# Interface substitutions in a minibinder against an IclR family regulator domain

The starting design is a 94-residue helical minibinder that lies across a sheet, a helix and neighbouring loops of its target, an IclR family transcriptional regulator domain-containing protein from Pseudophaeobacter leonis. All structures and changes in binding are computed predictions, not measurements.

Target sequence: MLDRLRQDLGESVMACRFTPRGPLCVAVSLAQRPISVQIRTGTTLPMMCTAQGRLFLAGMSRRDRLQWATAQGESPEALAALEPVLARMRTEGHALNQGDNEPDIAAVSVPIKGAGRSALTLSVFGTLSRFDPGFIQRAQAVLKAAAAELVAEIAS

Starting design: KKKLQKLAEKSKDPNLTIKEFESIFLYFQVLYQSFTDKGQASEEYSEELERLFAKFEKVFAKAEEDPSYLKELQEVQIQIAKVLVKIFKEAENN

In silico complex, binder last:
């Protein structure tokens, strides 16, 4: 599946699992480009500044986010600053990162499950310059459809 | 579920590629999420699966560079499949 998504979108695609330390890459298909972002299975991403991490946070209750932040030593002030973004993500069912983790890197992420709370994400990522609004909108639709397909295949 | 049984049998295929291992691993992640969402995975099974997931990831990284690790990777994947089957069977009986 990920190779198909990478071929369709022309950018790298990955799936991540929630861990307390951050999203952990469980599968990835990297774009074949001379200069590209390199992430492999087993890589853990930052929770607070990635699209994947923010999606996981958005799916938690406020109490659970505070408990998580305390356990990980994250600033309650930094978490509070994210609340408007997290609320929007819960409403929209996707996350967008445009340089908040790495200045020249963008990512679009969706939950795998369709519910507001999820332990898994499906994401596309690459250089910021290639993530124009038209691509972002297409990526959101393609990723949401693929996430639903994964869930449907295991439910049958 | 029939999908879990198919994946468990596929995990035993002696000709699996590194990408097929990764694909099956992703489906196992989605299955595990489904079980935990329904409260069907005991704490004991969840802890065992998390340990096996970490082991799979470590061995997978080695297998990407050295195909001799593919047999060990397959052994770990089969163990994951067995735990998932146990969770499913216990859920069926409740």
């Amino acid at each position: 599946m990920l190779d198909r998504l990478r071929q369709d979108l022309g950018e790298s695609v990955m799936a991540c699992r929630f861990t307390p330390r951050g999203p952990l890459c469980v599968a990835v298909s990297l774009a074949q480009r001379p200069i590209s972002v390199q992430i492999r299975t087993g890589t853990t991403l930052p929770m607070m500044c990635t699209a994947q991490g923010r999606l996981f946070l958005a799916g938690m209750s406020r109490r659970d986010r505070l408990q998580w932040a305390t356990a990980q030593g994250e600033s309650p002030e930094a978490l509070a600053a994210l609340e408007p973004v997290l609320a929007r993500m819960r409403t929209e069912g996707h996350a967008l990162n445009q340089g908040d983790n790495e200045p020249d890197i963008a990512a679009v992420s969706v939950p795998i499950k369709g519910a507001g709370r999820s332990a898994l994400t499906l994401s596309v990522f690459g250089t910021l310059s290639r993530f124009d609004p038209g691509f972002i909108q297409r990526a959101q639709a393609v990723l949401k459809a693929a996430a639903a397909e994964l869930v449907a295949e295991i439910a049958s | 579920k029939k999908k879990l049984q198919k994946l468990a049998e596929k995990s035993k295929d002696p000709n699996l590629t590194i990408k097929e291992f990764e694909s099956i691993f992703l489906y196992f992640q989605v299955l595990y999420q489904s079980f935990t969402d329904k409260g069907q995975a005991s704490e004991e099974y969840s802890e065992e699966l998390e340990r096996l997931f970490a082991k799979f990831e470590k061995v997978f990284a080695k297998a990407e560079e050295d195909p001799s690790y593919l047999k060990e990777l397959q052994e770990v994947q089969i163990q994951i499949a067995k735990v998932l089957v146990k969770i499913f069977k216990e859920a069926e009986n409740n």

Binder helix 2 supplies most of the interface. Its F25, L26, V30 and L31 cover a nonpolar surface formed by target L2, A15, V26, L120 and I154, while its Q33 hydrogen-bonds to the target backbone. On binder helix 3, E50, F53 and E57 gather around target R17. This design is the first baseline, and only an improvement replaces a baseline.

## The target's C-terminal helix and adjoining sheet

Relative to the baseline, K3->L in round 1 seems to disfavor complex formation in the model. Binder K3 rests against target I154, and leucine keeps that contact while adding target E153. Losing a positive charge near this glutamate may outweigh the added packing.

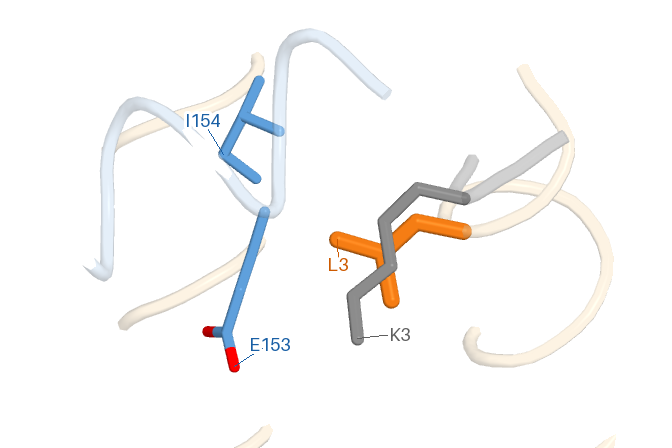
Binder K3->L beside target E153 and I154, with the old side chain in gray, the new one in orange and target residues in blue. These views use one predicted model apiece and draw its polar contacts as dashes; the text follows the consensus of the predictions, so the two can differ.

In round 2, K3->Q/L26->F is expected to weaken the complex. Binder Q3 leaves target I154 for E153, hydrogen-bonding to its backbone. Binder F26 keeps the leucine's contacts with target L2 and A15 and extends to A27, I112 and L150, but binder Y27 loses its hold on target E153. The larger ring may disturb its neighbour, although either substitution could be responsible.

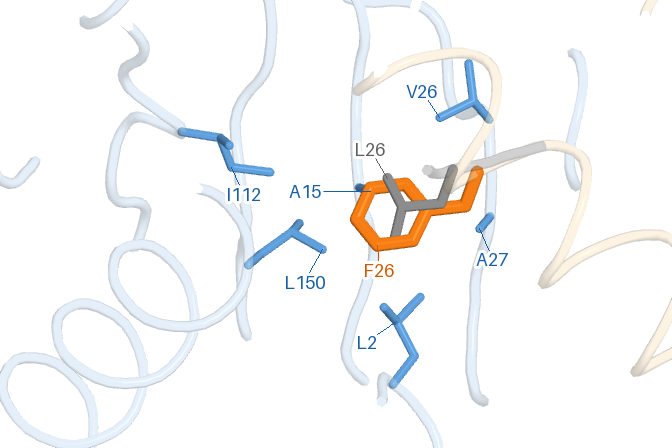
Binder L26->F among target L2, A15, A27, I112 and L150.

## The target's loops and their surroundings

For D37->N in round 3, the computed verdict is neutral, so the baseline stays. Binder D37 on helix 2 has no stable partner, whereas the asparagine amide, which can donate hydrogen bonds, reaches the backbone of target A115 and R117. Such bonds may do little more than replace bonds to water.

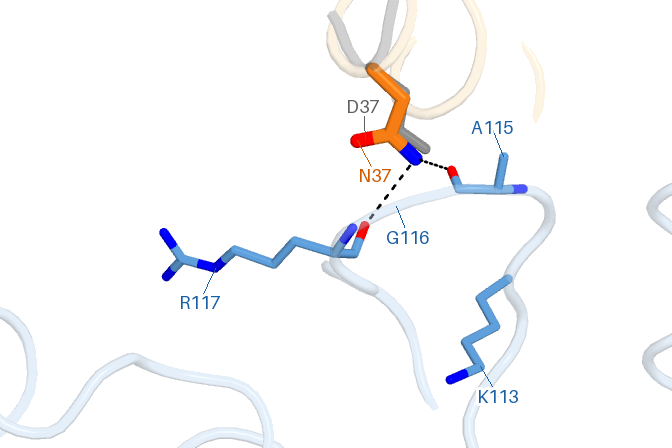
Binder D37->N beside target K113, A115, G116 and R117.

With E22->Q/A61->P in round 4, the predicted interaction is reinforced. Binder Q22 on helix 2 drops the negative charge but still contacts target A27 and hydrogen-bonds to T41 and the V28 backbone. On helix 3, binder P61 meets target R40 through packing and a backbone hydrogen bond, where alanine had no lasting contact. Elsewhere, binder Y32 engages target R117 and S118, while binder Q29 loses its bond to target R17. Neither substitution can take sole credit, and both enter the baseline.

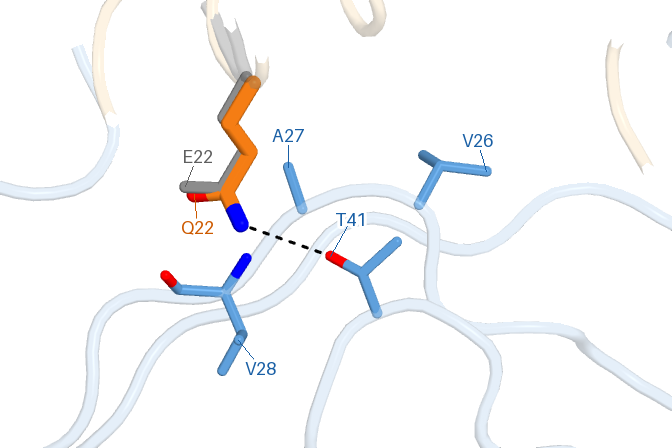
Binder E22->Q beside target V26, A27, V28 and T41.

Checked in silico, S34->L in round 5 looks like a downgrade. Binder S34 on helix 2 only grazes target I154, while leucine settles against both I154 and A155. However, binder Y32 releases target R117 and S118, and binder L26 moves from target L2 to A15. The added bulk may alter how the helix sits.

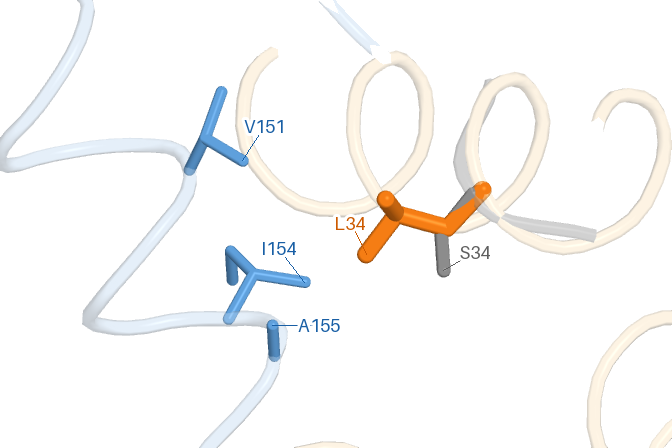
Binder S34->L beside target V151, I154 and A155.

Compared with the baseline, Q29->A/D37->E in round 6 is predicted to disfavor complex formation. Shortening binder Q29, midway along helix 2, preserves contact with target L120 but gives up V26. Binder E37 bonds to the backbone of target G116, in a loop that aspartate merely brushed. Binder Q22 also loses its hydrogen bonds to target V28 and T41, so the new loop contact may not repay the losses further along the helix.

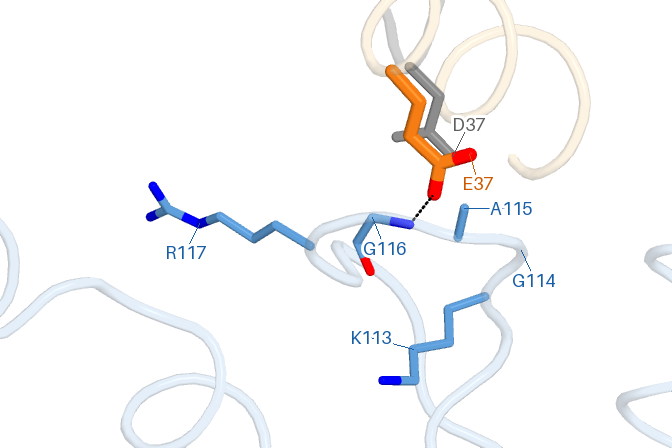
Binder D37->E beside the target loop from K113 to R117.

In round 7, S34->L/D37->E is expected to weaken the complex. Binder L34 again lies against target I154 and A155, and binder E37 now bonds to the backbone of target G114 and A115. As with the leucine alone, binder Y32 leaves target R117 and S118. The longer acidic side chain evidently does not rescue that substitution.

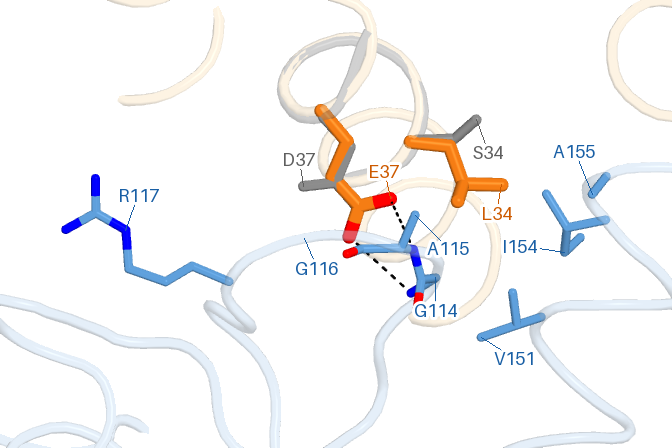
Binder S34->L/D37->E with target G114, A115, G116, I154 and A155.

## Salt bridges and the central helix

For K19->F/E43->D in round 8, the computed verdict is a large loss. On helix 2, binder K19 forms a salt bridge with target D3 that phenylalanine cannot replace. On helix 3, binder E43 pairs with target R117, but the shorter aspartate finds no steady partner. The broken charge pairs probably explain the decline, though their shares are unknown.

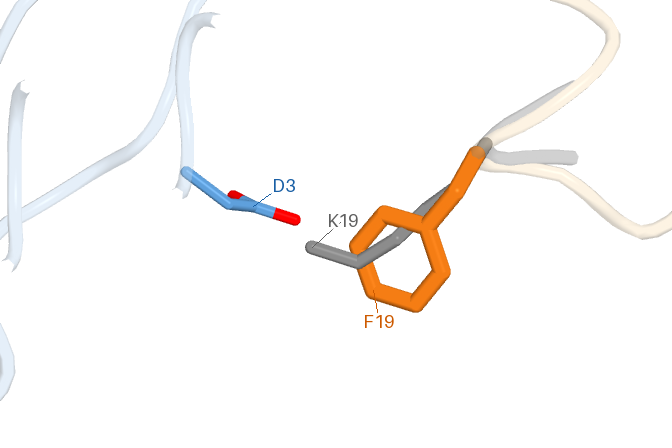
Binder K19->F beside target D3.

With Y27->K in round 9, the modelled interaction is essentially undisturbed, and the baseline keeps tyrosine. Binder Y27 on helix 2 covers target L150, E153 and I154 and hydrogen-bonds to E153. Lysine retains the I154 contact and forms a salt bridge with E153, which may compensate for the missing ring. Binder Y32 loses its contacts here too, so their loss does not always bring a penalty.

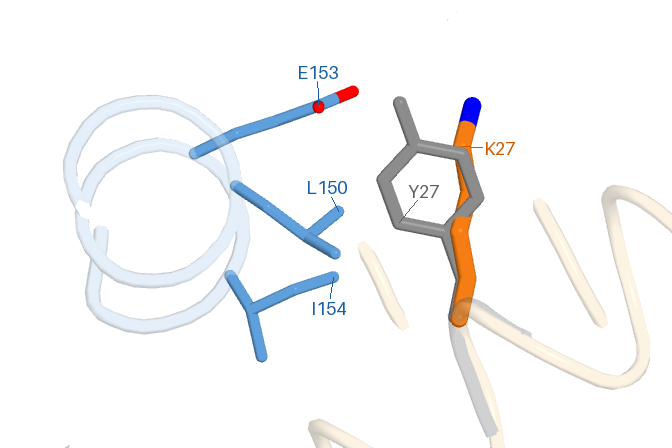
Binder Y27->K beside target L150, E153 and I154.

In silico, K3->A/Q33->K in round 10 looks like a major downgrade. Binder position 3 only skims the target before and after. Binder Q33, by contrast, bonds to the backbone of target I112, K113 and S118, and lysine keeps only the bond to K113. An amide both donates and accepts hydrogen bonds while lysine only donates, making position 33 the likelier cause, though it is not tested alone.

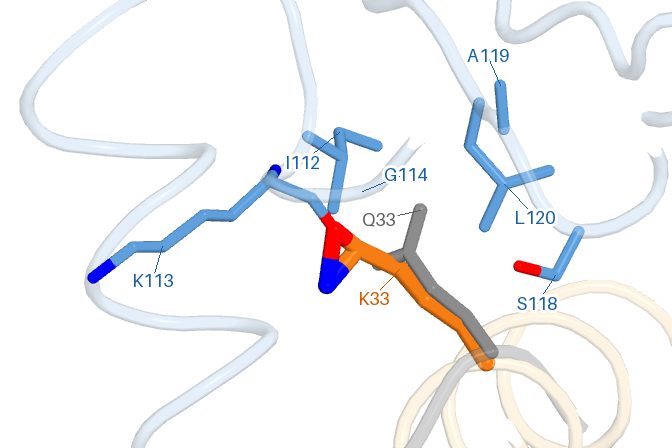
Binder Q33->K among target I112, K113, G114, S118 and L120.

Relative to the baseline, V30->A/F53->H in round 11 seems to strongly disfavor the modelled complex. Binder A30 keeps the valine's contact with target I154 and adds L150, but binder H53 abandons target R17, against which phenylalanine lay. Binder Y27 also loses its bond to target E153. The smaller, more polar histidine may be a poorer platform for arginine, though the alanine may contribute too.

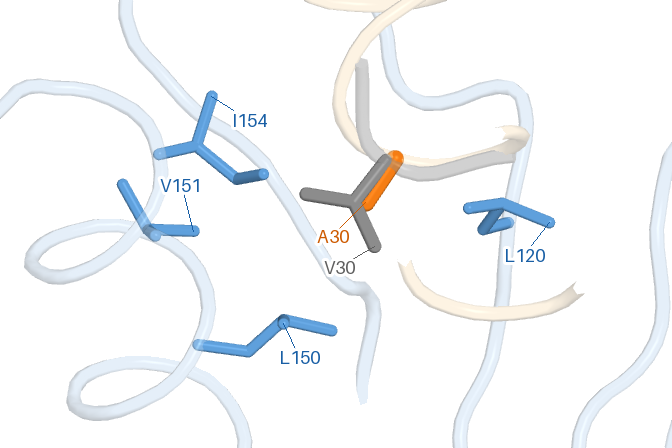
Binder V30->A among target L120, L150, V151 and I154.

In round 12, E50->D/E57->F is expected to weaken the complex. Binder E50 pairs with target R117 in this baseline, whereas aspartate turns to target R17. Binder F57 gives up the glutamate's salt bridge to R17 and spreads from target L24 onto V26, T41 and G42. Binder Y32 and S46 also let go of target R117, suggesting that broader packing does not make up for a disrupted polar network.

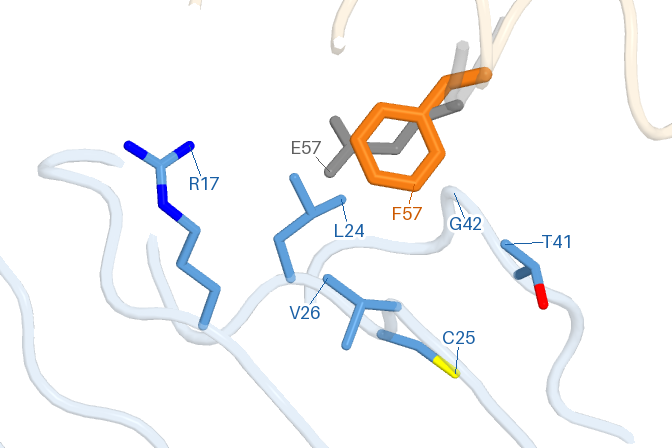
Binder E57->F beside target R17, L24, V26, T41 and G42.

For Y27->W/Y32->D in round 13, the predicted verdict is a large loss. Binder W27 covers the same target residues as tyrosine but lacks its hydrogen bond to target E153. Binder D32 loses the tyrosine's contacts with target R117 and S118, and binder T36, E43 and S46 also lose interactions there. This wider disruption at the loop may be the main cost, but the tryptophan cannot be excluded.

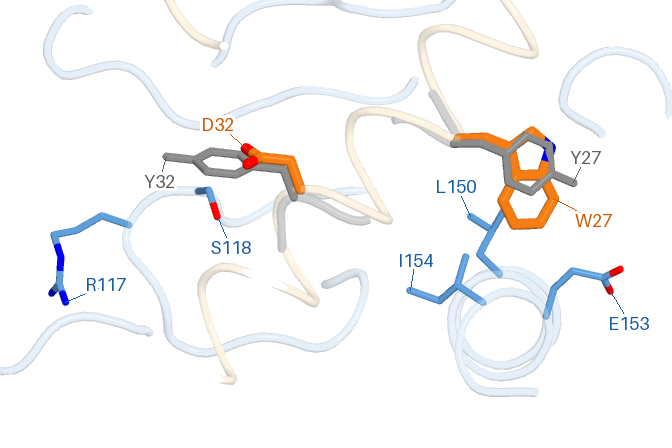
Binder Y27->W/Y32->D with target R117, S118, L150, E153 and I154.

## The interface rim and the surface around target R17

With K1->N in round 14, the predicted interaction is reinforced. At the binder's N-terminus, lysine has no persistent partner, whereas asparagine hydrogen-bonds to the backbone of target I154. Binder K3 also settles against I154. The short amide plausibly helps tether this end of the chain, and it joins the baseline.

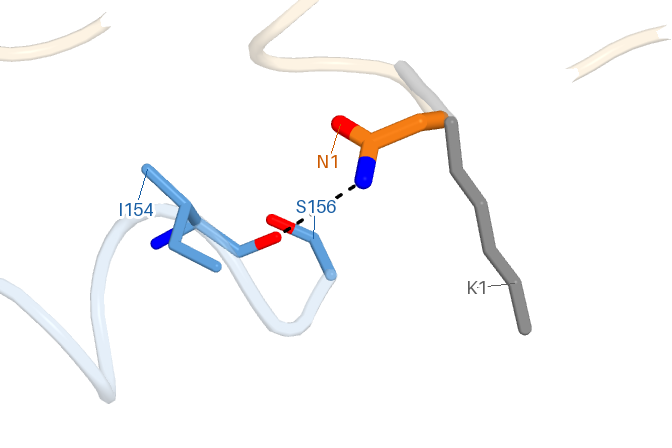
Binder K1->N beside target I154 and S156.

Checked computationally, E64->W in round 15 looks like a downgrade. At this position on binder helix 3, both side chains scarcely reach target R40, so local contacts do not explain the result. Removing a negative charge near arginine may matter, as may the distant contacts lost by binder K3, V30 and Y32.

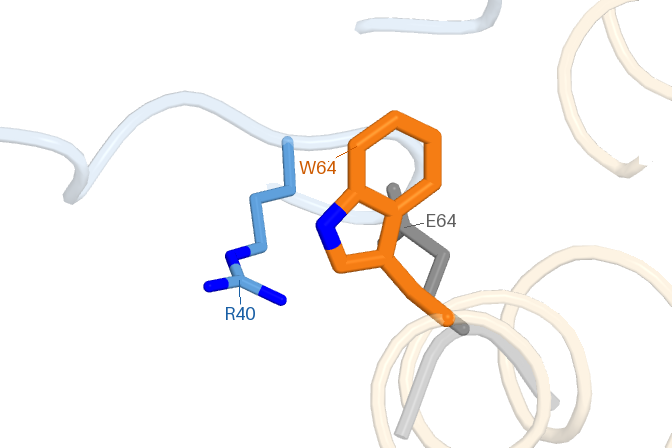
Binder E64->W beside target R40.

Against the baseline, Q29->Y/F53->I in round 16 is predicted to strongly disfavor complex formation. Binder Y29 keeps target L120 but exchanges V26 for R17 and A119, while binder I53 largely loses the phenylalanine's contact with R17. The whole binder shifts, and its Q22 loses the bond to target V28. Enlarging one side chain while shrinking another may spoil the fit around this arginine.

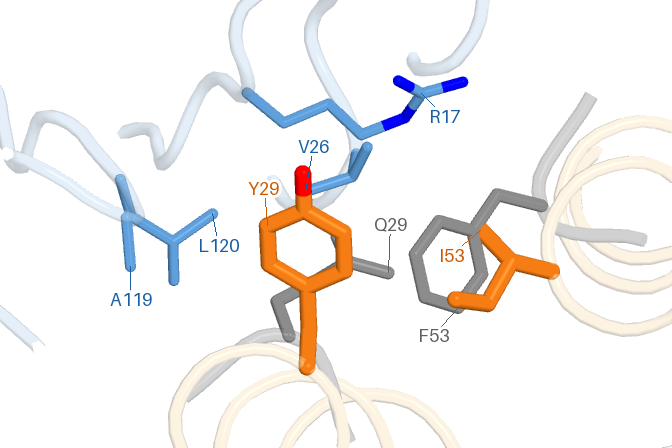
Binder Q29->Y/F53->I with target R17, V26, A119 and L120.

## The interface as a whole

The best design comes from round 14 and carries K1->N/E22->Q/A61->P. It is predicted to bind far better than the starting design, with a confidently modelled interface. In this structure, target R40 pairs with binder E65, and binder P61 no longer makes a steady contact.

Final design: NKKLQKLAEKSKDPNLTIKEFQSIFLYFQVLYQSFTDKGQASEEYSEELERLFAKFEKVFPKAEEDPSYLKELQEVQIQIAKVLVKIFKEAENN

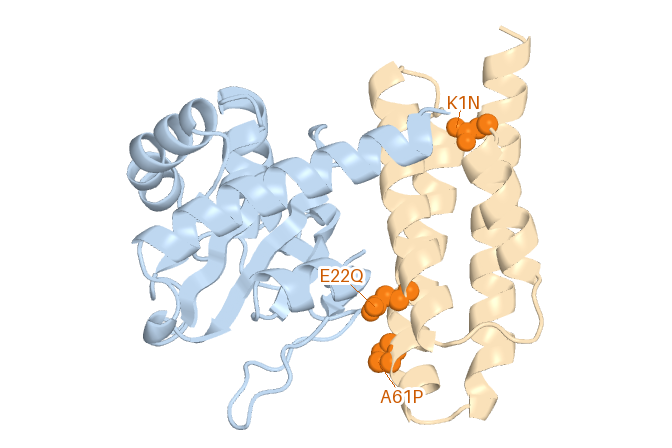
The final complex, with the target in pale blue, the binder in pale orange and the side chains of K1->N/E22->Q/A61->P as orange spheres.

The predictions favor a binder whose helix 2 lays nonpolar F25, L26, V30 and L31 over the target's sheet and terminal helices, with amides at binder positions 1, 22 and 33 bonding to the target backbone. Complementary charges surround this core: binder K19 for target D3, binder E43 and E50 for target R117, and binder E57 for target R17. Aromatic binder Y32 and F53 appear to suit R117 and R17 respectively, while binder position 27 accepts tyrosine or lysine facing target E153.

The predictions argue against leucine at binder positions 3 and 34 and tryptophan at 64. On the less direct evidence of paired substitutions, they also disfavor extra bulk at 26 or 29, replacement of Q33 or F53, and broken salt bridges. New contacts alone are a poor guide, since they often come at the expense of established ones.